# Fitting an antibody to the phosphomevalonate dehydratase small subunit

The surface this antibody Fv covers on the phosphomevalonate dehydratase small subunit consists mostly of two helical stretches, bordered by strands and loops. One stretch presents valines, a tyrosine and an arginine, and the other presents a glutamate and a cluster of isoleucines.

Target sequence: MRIAGRPVSEGVARGQVLLSREPITFFGGVDPKTSEVVEPSHPLKGEKLAGKILVFPHSKGSTVGSYVLLRMAKRGVAPAGVVTVRPDEVVIIGCIISGIPSMTGIDEASLGKIRPGSLAEIRVGRSHAELVLYE

Starting antibody: VH: EVQLVQSGAEVKKPGESLKISCKGSGYSPLDLIIGWVRQMPGKGLEWMGIIIPIVNYIRYSPSFQGQVTISADKSITTAYLQWSSLKASDTAMYYCARGFLPGYYPYWGQGTLVTVSS VL: DIVMTQTPLSSPVTLGQPASISCRSSQSLQYDEFISILSWLQQRPGQPPRLLIYDATNRYSGVPDRFSGSGAGTDFTLKISRVEAEDVGVYYCMQSFDGNRTFGGGTKVEIK

In silico complex, binder last:
């Protein structure tokens, strides 16, 4: 299955999909040292973002969440790729300055079609981006 | 070195449209965020909004939402600030600033003076 | 919005003497134990703003070492150790901790 979107940060990466239908709070909700989701009651609480293709609707909370993404990247624990439904400043800035492949603007209905934990490849070029899902 | 050059001063009448520009010396990864700042005569600085041109992400400060349009060209080297119908209260100096983090804007344009009078 | 309050509004100083400018935010700008997301800008008469300090304490490239930033959380200070004639102008603090950037009201530094 291929899901089209808009490019945010160029690159190609593979990883297991980590899917949330709920927004993610990076500042205060993700530990930048381990990449673990620590936000209370979040569906991904306890999961590590490191090496995953993270798919979620958008971020919430402080725009300094971009620095959380940067710290994870500097520590080698960042997501391998990031996919969002709608663009937000946290993901856009954080992924670009961290060199994390990223795309946005996917159809929200696509979240329901993605099998959690499936292997995926994010492919982000200058003018187009796609998420390729493997069984 | 990154340099920001803004379009020249404008003298306009109320009700006229206007589009002013801010051109960088080329695309750079460090040109992620372009902001517009207003300074009314004798007053302080006010953020109007930002654009991240690579994805056409725009965020207006609440007091400027619906008052102006921020845009960028497809080459992402030039950002624009635009009014559909100028008011006398739009008389101000307008600066563009460029940076790569939310609070880090090392590059500033020279300013564009907009004068709106009958 | 995060409200930024600067004091004093005007700081007349004798040439060669220190100046100190205060900025207070309505909520914490603390990102981590070392970094607060606050910038200081200088605007000389008739000129655009110029970045002096970022992350509360870090001098931007080319800024003289007589400028220093301190503080964390909600209370910040810009110091000029010995005011020179070219330091005349208006100084602004700026937060970008939430999505809406806001400036302080400005502090005018002038030679008396």

HC and LC mark the antibody's heavy and light chains, each numbered sequentially, and residues with neither label belong to the target. Every structure, and every verdict on whether binding rises, falls or holds, is computed rather than measured. Each design is built on and compared with the baseline, the best sequence so far.

## Around target Glu89 and Val64

Q: HC Tyr57 lies against Pro87, Asp88, Glu89 and Ile92, and LC Arg101 forms a salt bridge with Glu89. Is there any binding penalty from HC Tyr57→Asp with LC Arg101→Asn?

A: Yes, a large predicted penalty. The variant cannot be placed reliably, so its contacts are unknown. Adding an acid and removing a positive charge near two target acids is plausibly unfavorable, although neither replacement is tested alone.

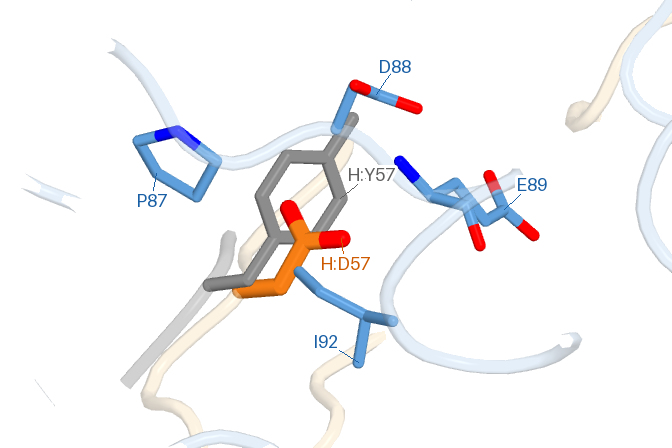
HC Tyr57→Asp is laid onto the earlier pose beside target Pro87, Asp88, Glu89 and Ile92, with the old side chain gray, the new one orange and target residues blue. Only one of the repeated predictions is pictured each time, with dashes for its possible hydrogen bonds; some don't hold up in repeat predictions, and the text doesn't count them.

Q: LC Phe97 rests on Phe27 and Val64, and its backbone hydrogen-bonds to Ser62 and Thr63. Is the effect on affinity of LC Phe97→Asn, together with HC Tyr57→Gly beside Glu89, positive, negative or null?

A: Strongly negative, by prediction. No trustworthy pose emerges. Stripping aromatic rings from two separate patches probably sacrifices much buried surface.

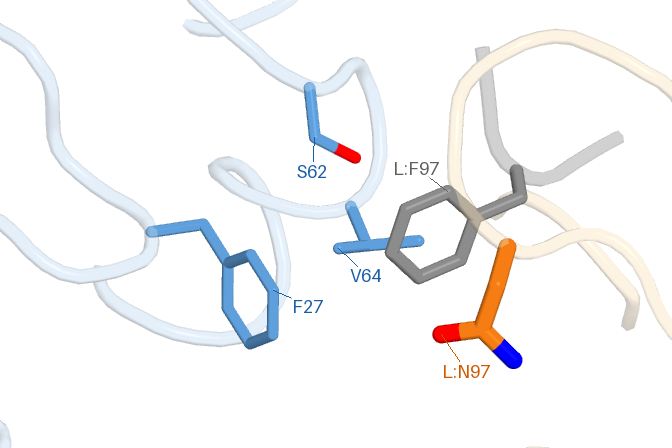
LC Phe97→Asn is shown with target Phe27, Ser62 and Val64.

Q: HC Pro102 contacts Tyr67 and Ile93. LC Tyr31 meets Phe27, Val64, Tyr67 and Arg71, and hydrogen-bonds to the backbone of Tyr67 and Val68. A quick check on HC Pro102→His with LC Tyr31→Trp: gain, loss or wash?

A: A predicted loss. The histidine keeps only Tyr67. The tryptophan adds packing against Val68 but lacks the hydrogen bonds, and LC Ile37 parts from Tyr67. Either replacement could be responsible.

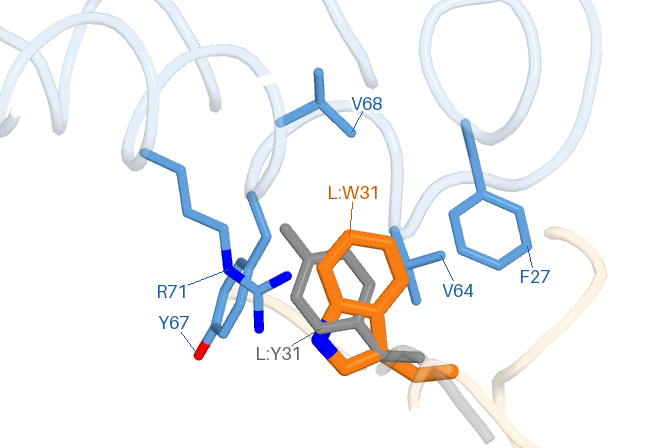
LC Tyr31→Trp is shown with target Phe27, Val64, Tyr67, Val68 and Arg71.

## CDR-H2 and its surroundings

Q: HC Ile50 only grazes Glu89. How should the HC Ile50→Asn design rank against the baseline?

A: Level in predicted binding, so it is not kept. The asparagine makes no lasting contact, and HC Arg59 takes over the Glu89 salt bridge from LC Arg101. One arginine may be able to stand in for the other.

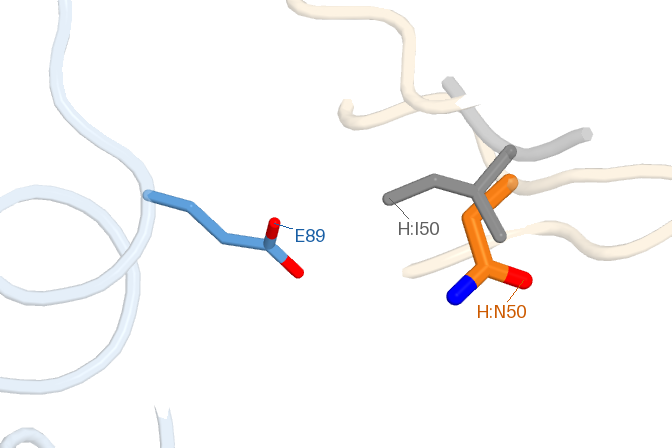
HC Ile50→Asn is shown with target Glu89.

Q: HC Val55 sits against Val8 and Ile92, while LC Arg101 pairs with Glu89. Is a design with HC Val55→Phe and LC Arg101→Tyr going to bind worse?

A: Yes, far worse in the prediction. The phenylalanine keeps both contacts and adds Pro7, the tyrosine merely brushes Glu89, and HC Arg59 again supplies the salt bridge. Since that handover is harmless in the previous design, poorly accommodated rings may be the problem, but the contacts do not settle it.

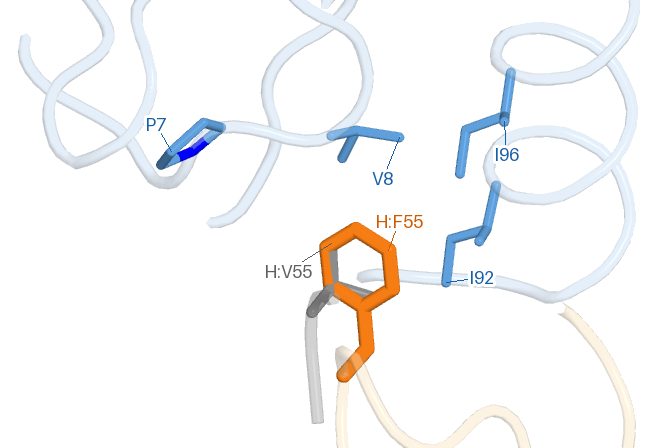
HC Val55→Phe is shown with target Pro7, Val8, Ile92 and Ile96.

Q: At the same spot beside Val8 and Ile92, is there any binding penalty from HC Val55→Ile alone?

A: None is predicted, and no bonus either, so valine stays. The isoleucine holds Ile92, trades Val8 for Arg6 and Thr104, and hydrogen-bonds to Arg6 through its backbone. This edge seems to accept a slightly larger aliphatic group.

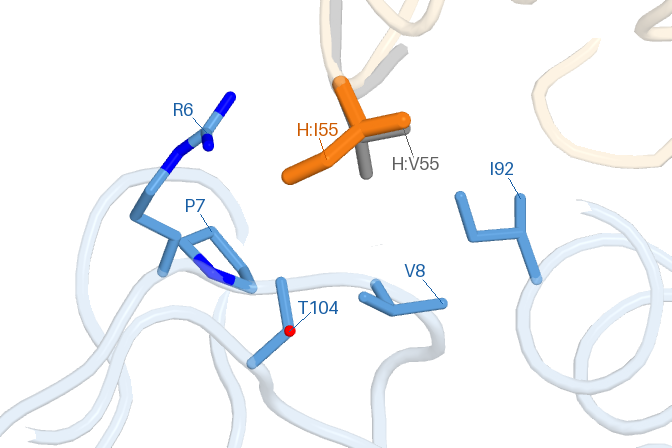
HC Val55→Ile is shown with target Arg6, Pro7, Val8, Ile92 and Thr104.

Q: HC Ile54 has only glancing contact with Pro7, Val8 and Ile96. Is the effect of HC Ile54→Gly on affinity positive, negative or null?

A: Null, as computed, and the baseline stands. Glycine has no persistent partner on the target, which suggests that the isoleucine contributes little here.

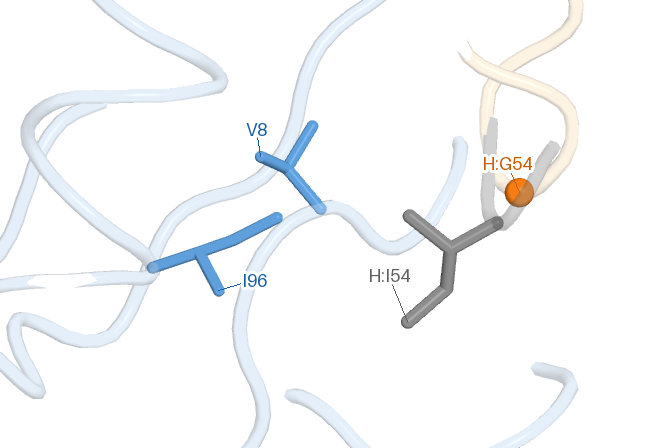
HC Ile54→Gly is shown with target Val8 and Ile96.

Q: HC Tyr57 covers Pro87, Asp88, Glu89 and Ile92, and LC Gly99 skims Thr63 and Glu89. Is HC Tyr57→Lys with LC Gly99→Tyr a gain, a loss or a wash?

A: A large predicted loss, with no dependable pose. Lysine might seem to suit the nearby acids, but it lacks a flat ring, and a tyrosine may not fit where glycine sits. All three designs lacking HC Tyr57 fare badly, though each carries a second replacement.

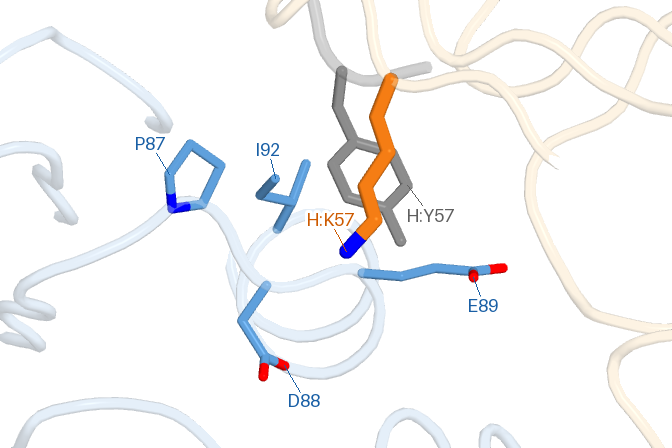
HC Tyr57→Lys is shown with target Pro87, Asp88, Glu89 and Ile92.

## The loops around the target's helices

Q: In CDR-H3, HC Pro102 nestles against Tyr67 and Ile93. Where should HC Pro102→Tyr rank relative to the baseline?

A: Below it in predicted binding. The new residue's backbone hydrogen-bonds to Tyr67, but the proline's packing is gone. Histidine here also loses Ile93, so a compact, rigid ring probably fits best between the helices.

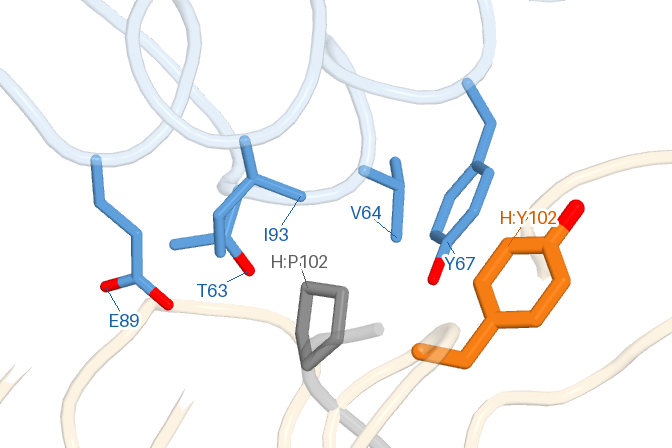
HC Pro102→Tyr is shown with target Thr63, Val64, Tyr67, Glu89 and Ile93.

Q: In CDR-L1, LC Gln30 just reaches Phe27, and LC Phe34 has no consistent contact. Will LC Gln30→Arg with LC Phe34→Asp bind worse?

A: No, it is predicted to bind better, and both replacements enter the baseline. The arginine still only grazes Phe27 and the aspartate finds no partner, so contacts do not explain the gain. Altered loop shape or longer-range electrostatics might.

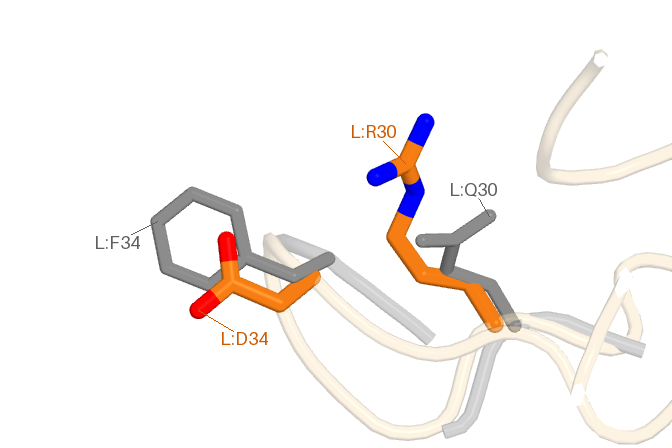
LC Gln30→Arg and LC Phe34→Asp are shown, with no target residue close enough to draw.

Q: LC Phe97 now lies against Phe27 and Val64, with its backbone hydrogen-bonded to Ser62. Does LC Phe97→Asp carry a binding penalty?

A: Yes, a penalty is predicted. The aspartate touches and hydrogen-bonds to Ser62 but abandons both hydrophobic partners. LC Tyr31 also loses its Arg71 contact and its bond to the Val68 backbone. A polar contact apparently cannot repay uncovering this greasy patch, consistent with the earlier asparagine design.

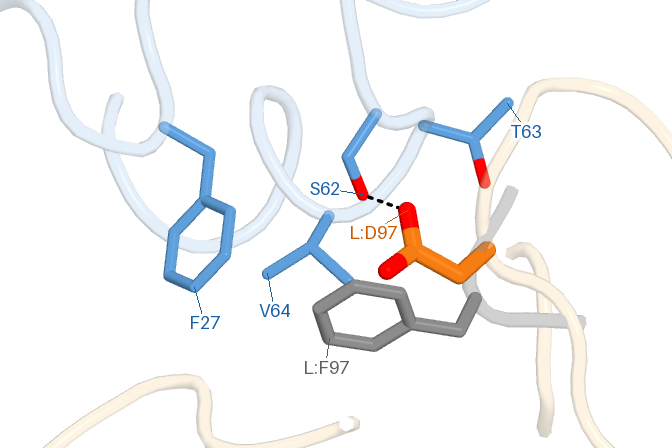
LC Phe97→Asp is shown with target Phe27, Ser62, Thr63 and Val64.

Q: HC Ile50 remains at the fringe of Glu89. Is the effect of HC Ile50→Leu positive, negative or null?

A: Null for modelled affinity, so isoleucine stays. Leucine is equally marginal to Glu89, although the LC Phe97 backbone regains a hydrogen bond to Thr63. With asparagine also neutral, this position looks tolerant.

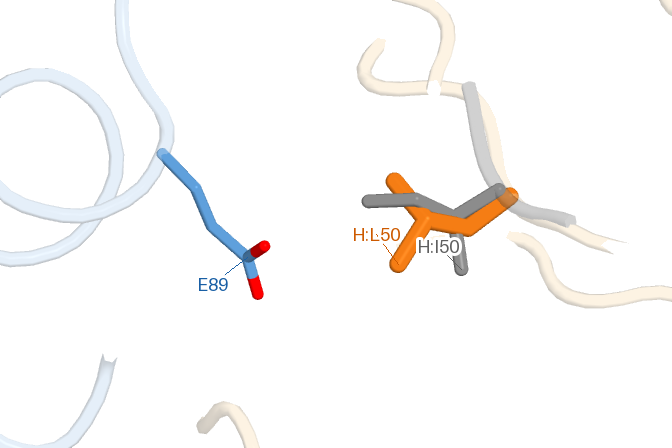
HC Ile50→Leu is shown with target Glu89.

Q: In CDR-L3, LC Ser96 hydrogen-bonds to Thr63 through its backbone. A quick check on LC Ser96→Thr: gain, loss or wash?

A: A predicted gain, which is carried forward. Threonine keeps the bond, and the LC Phe97 backbone also engages Thr63. Meanwhile LC Tyr31 lets go of Val68, and LC Ile37 of Tyr67. The branched side chain may steady the loop. The added bond alone is a doubtful explanation, since it also appears in the neutral leucine design.

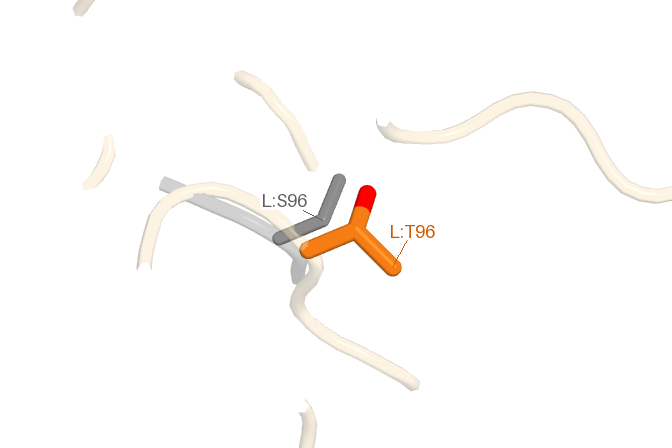
LC Ser96→Thr is shown, with no target residue near enough to draw.

Q: LC Tyr31 contacts Phe27, Val64, Tyr67 and Arg71, and hydrogen-bonds to the Tyr67 backbone. How should LC Tyr31→Glu rank against the baseline?

A: Below it, in computed binding. Glutamate keeps Phe27 and Val64 and gains a salt bridge with Arg71, yet loses Tyr67 entirely. Together with the tryptophan design, this suggests that the site prefers a ring combined with a well-placed hydroxyl.

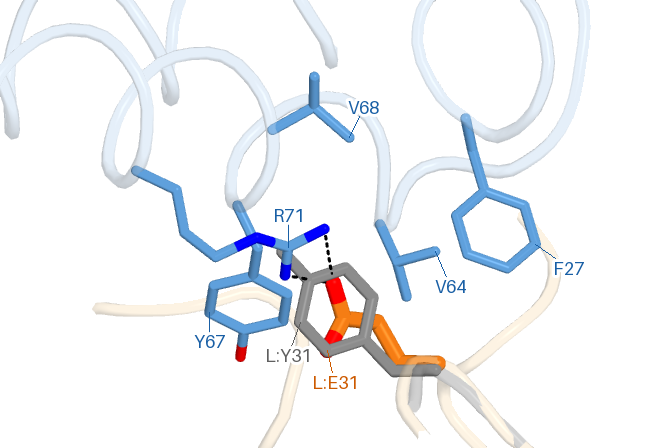
LC Tyr31→Glu is shown with target Phe27, Val64, Tyr67, Val68 and Arg71.

## The isoleucine cluster and the supporting loops

Q: HC Leu101 now leans on Ile97, while HC Pro53 has no regular target partner. Is HC Pro53→Met with HC Leu101→Phe going to bind worse?

A: No, better binding is predicted, and both join the baseline. The phenylalanine spans Ile93 and Ile97, while the methionine makes no lasting contact. HC Ile33 gains Ile96, HC Pro102 gains Val64, and HC Arg59 pairs with Glu89. In exchange, HC Leu32 leaves Ile96, HC Val55 leaves Ile92, and HC Tyr57 leaves Asp88. Broader coverage of the isoleucines is a plausible cause, but removing the proline could also help by reshaping CDR-H2.

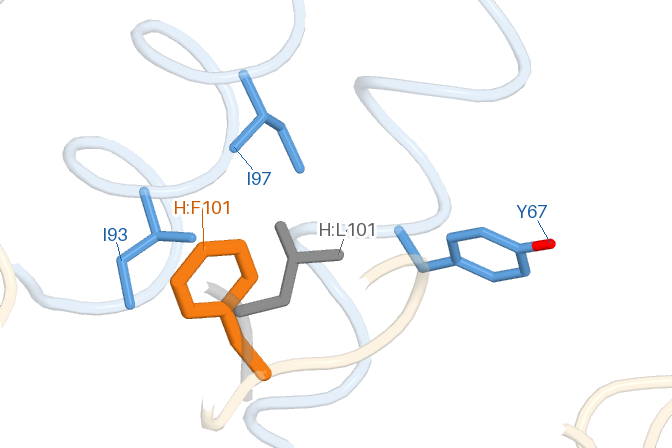
HC Leu101→Phe is shown with target Tyr67, Ile93 and Ile97.

Q: In this baseline, neither HC Met53 nor LC Thr96 keeps up a contact with the target. Is there any binding penalty from HC Met53→Gln with LC Thr96→Ser?

A: Yes, a predicted penalty, so neither is kept. The glutamine finds no stable partner and the serine only brushes Thr63, so contacts explain little. Undoing the earlier threonine gain is a likely contributor, though the glutamine may share the cost.

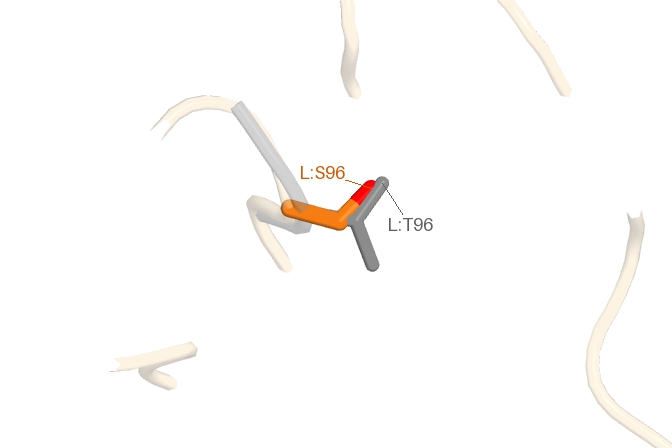
LC Thr96→Ser is shown, with no target residue close enough to draw.

## The whole interface

The best design carries HC Pro53→Met, HC Leu101→Phe, LC Gln30→Arg, LC Phe34→Asp and LC Ser96→Thr. It is predicted to bind far better than the starting antibody, and its interface is modelled with confidence.

Final antibody: VH: EVQLVQSGAEVKKPGESLKISCKGSGYSPLDLIIGWVRQMPGKGLEWMGIIIMIVNYIRYSPSFQGQVTISADKSITTAYLQWSSLKASDTAMYYCARGFFPGYYPYWGQGTLVTVSS VL: DIVMTQTPLSSPVTLGQPASISCRSSQSLRYDEDISILSWLQQRPGQPPRLLIYDATNRYSGVPDRFSGSGAGTDFTLKISRVEAEDVGVYYCMQTFDGNRTFGGGTKVEIK

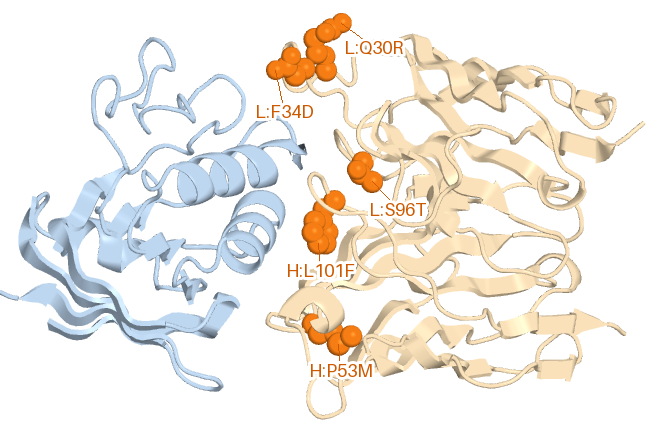
The final complex shows the target in pale blue and the antibody in pale orange, with side chains that differ from the start as orange spheres.

The predictions favor nonpolar cover for both helical stretches. HC Ile33, HC Ile52, HC Phe101 and HC Tyr104 share the cluster of Ile92, Ile93, Ile96 and Ile97. The aromatic LC Tyr31 and LC Phe97, with the compact HC Pro102, cover Phe27, Val64 and Tyr67, and single replacements support the importance of all three.

Around this core, the favored design matches charges, with HC Arg59 and LC Arg101 at Glu89 and LC Asp32 at Arg71. CDR-L3 hydrogen-bonds along Ser62, Thr63 and Val64, and threonine is preferred to serine at LC position 96. The HC Tyr57 ring beside Glu89 also seems worth keeping, although that evidence comes only from paired replacements.

The predictions argue against trading the contacting aromatic rings for acids, even when a new salt bridge or hydrogen bond forms, and against a bulky ring in place of HC Pro102. They are indifferent to the replacements tried at HC positions 50 and 54. They favor preserving the hydrophobic core while adjusting the loop residues around it, including those that hardly meet the target.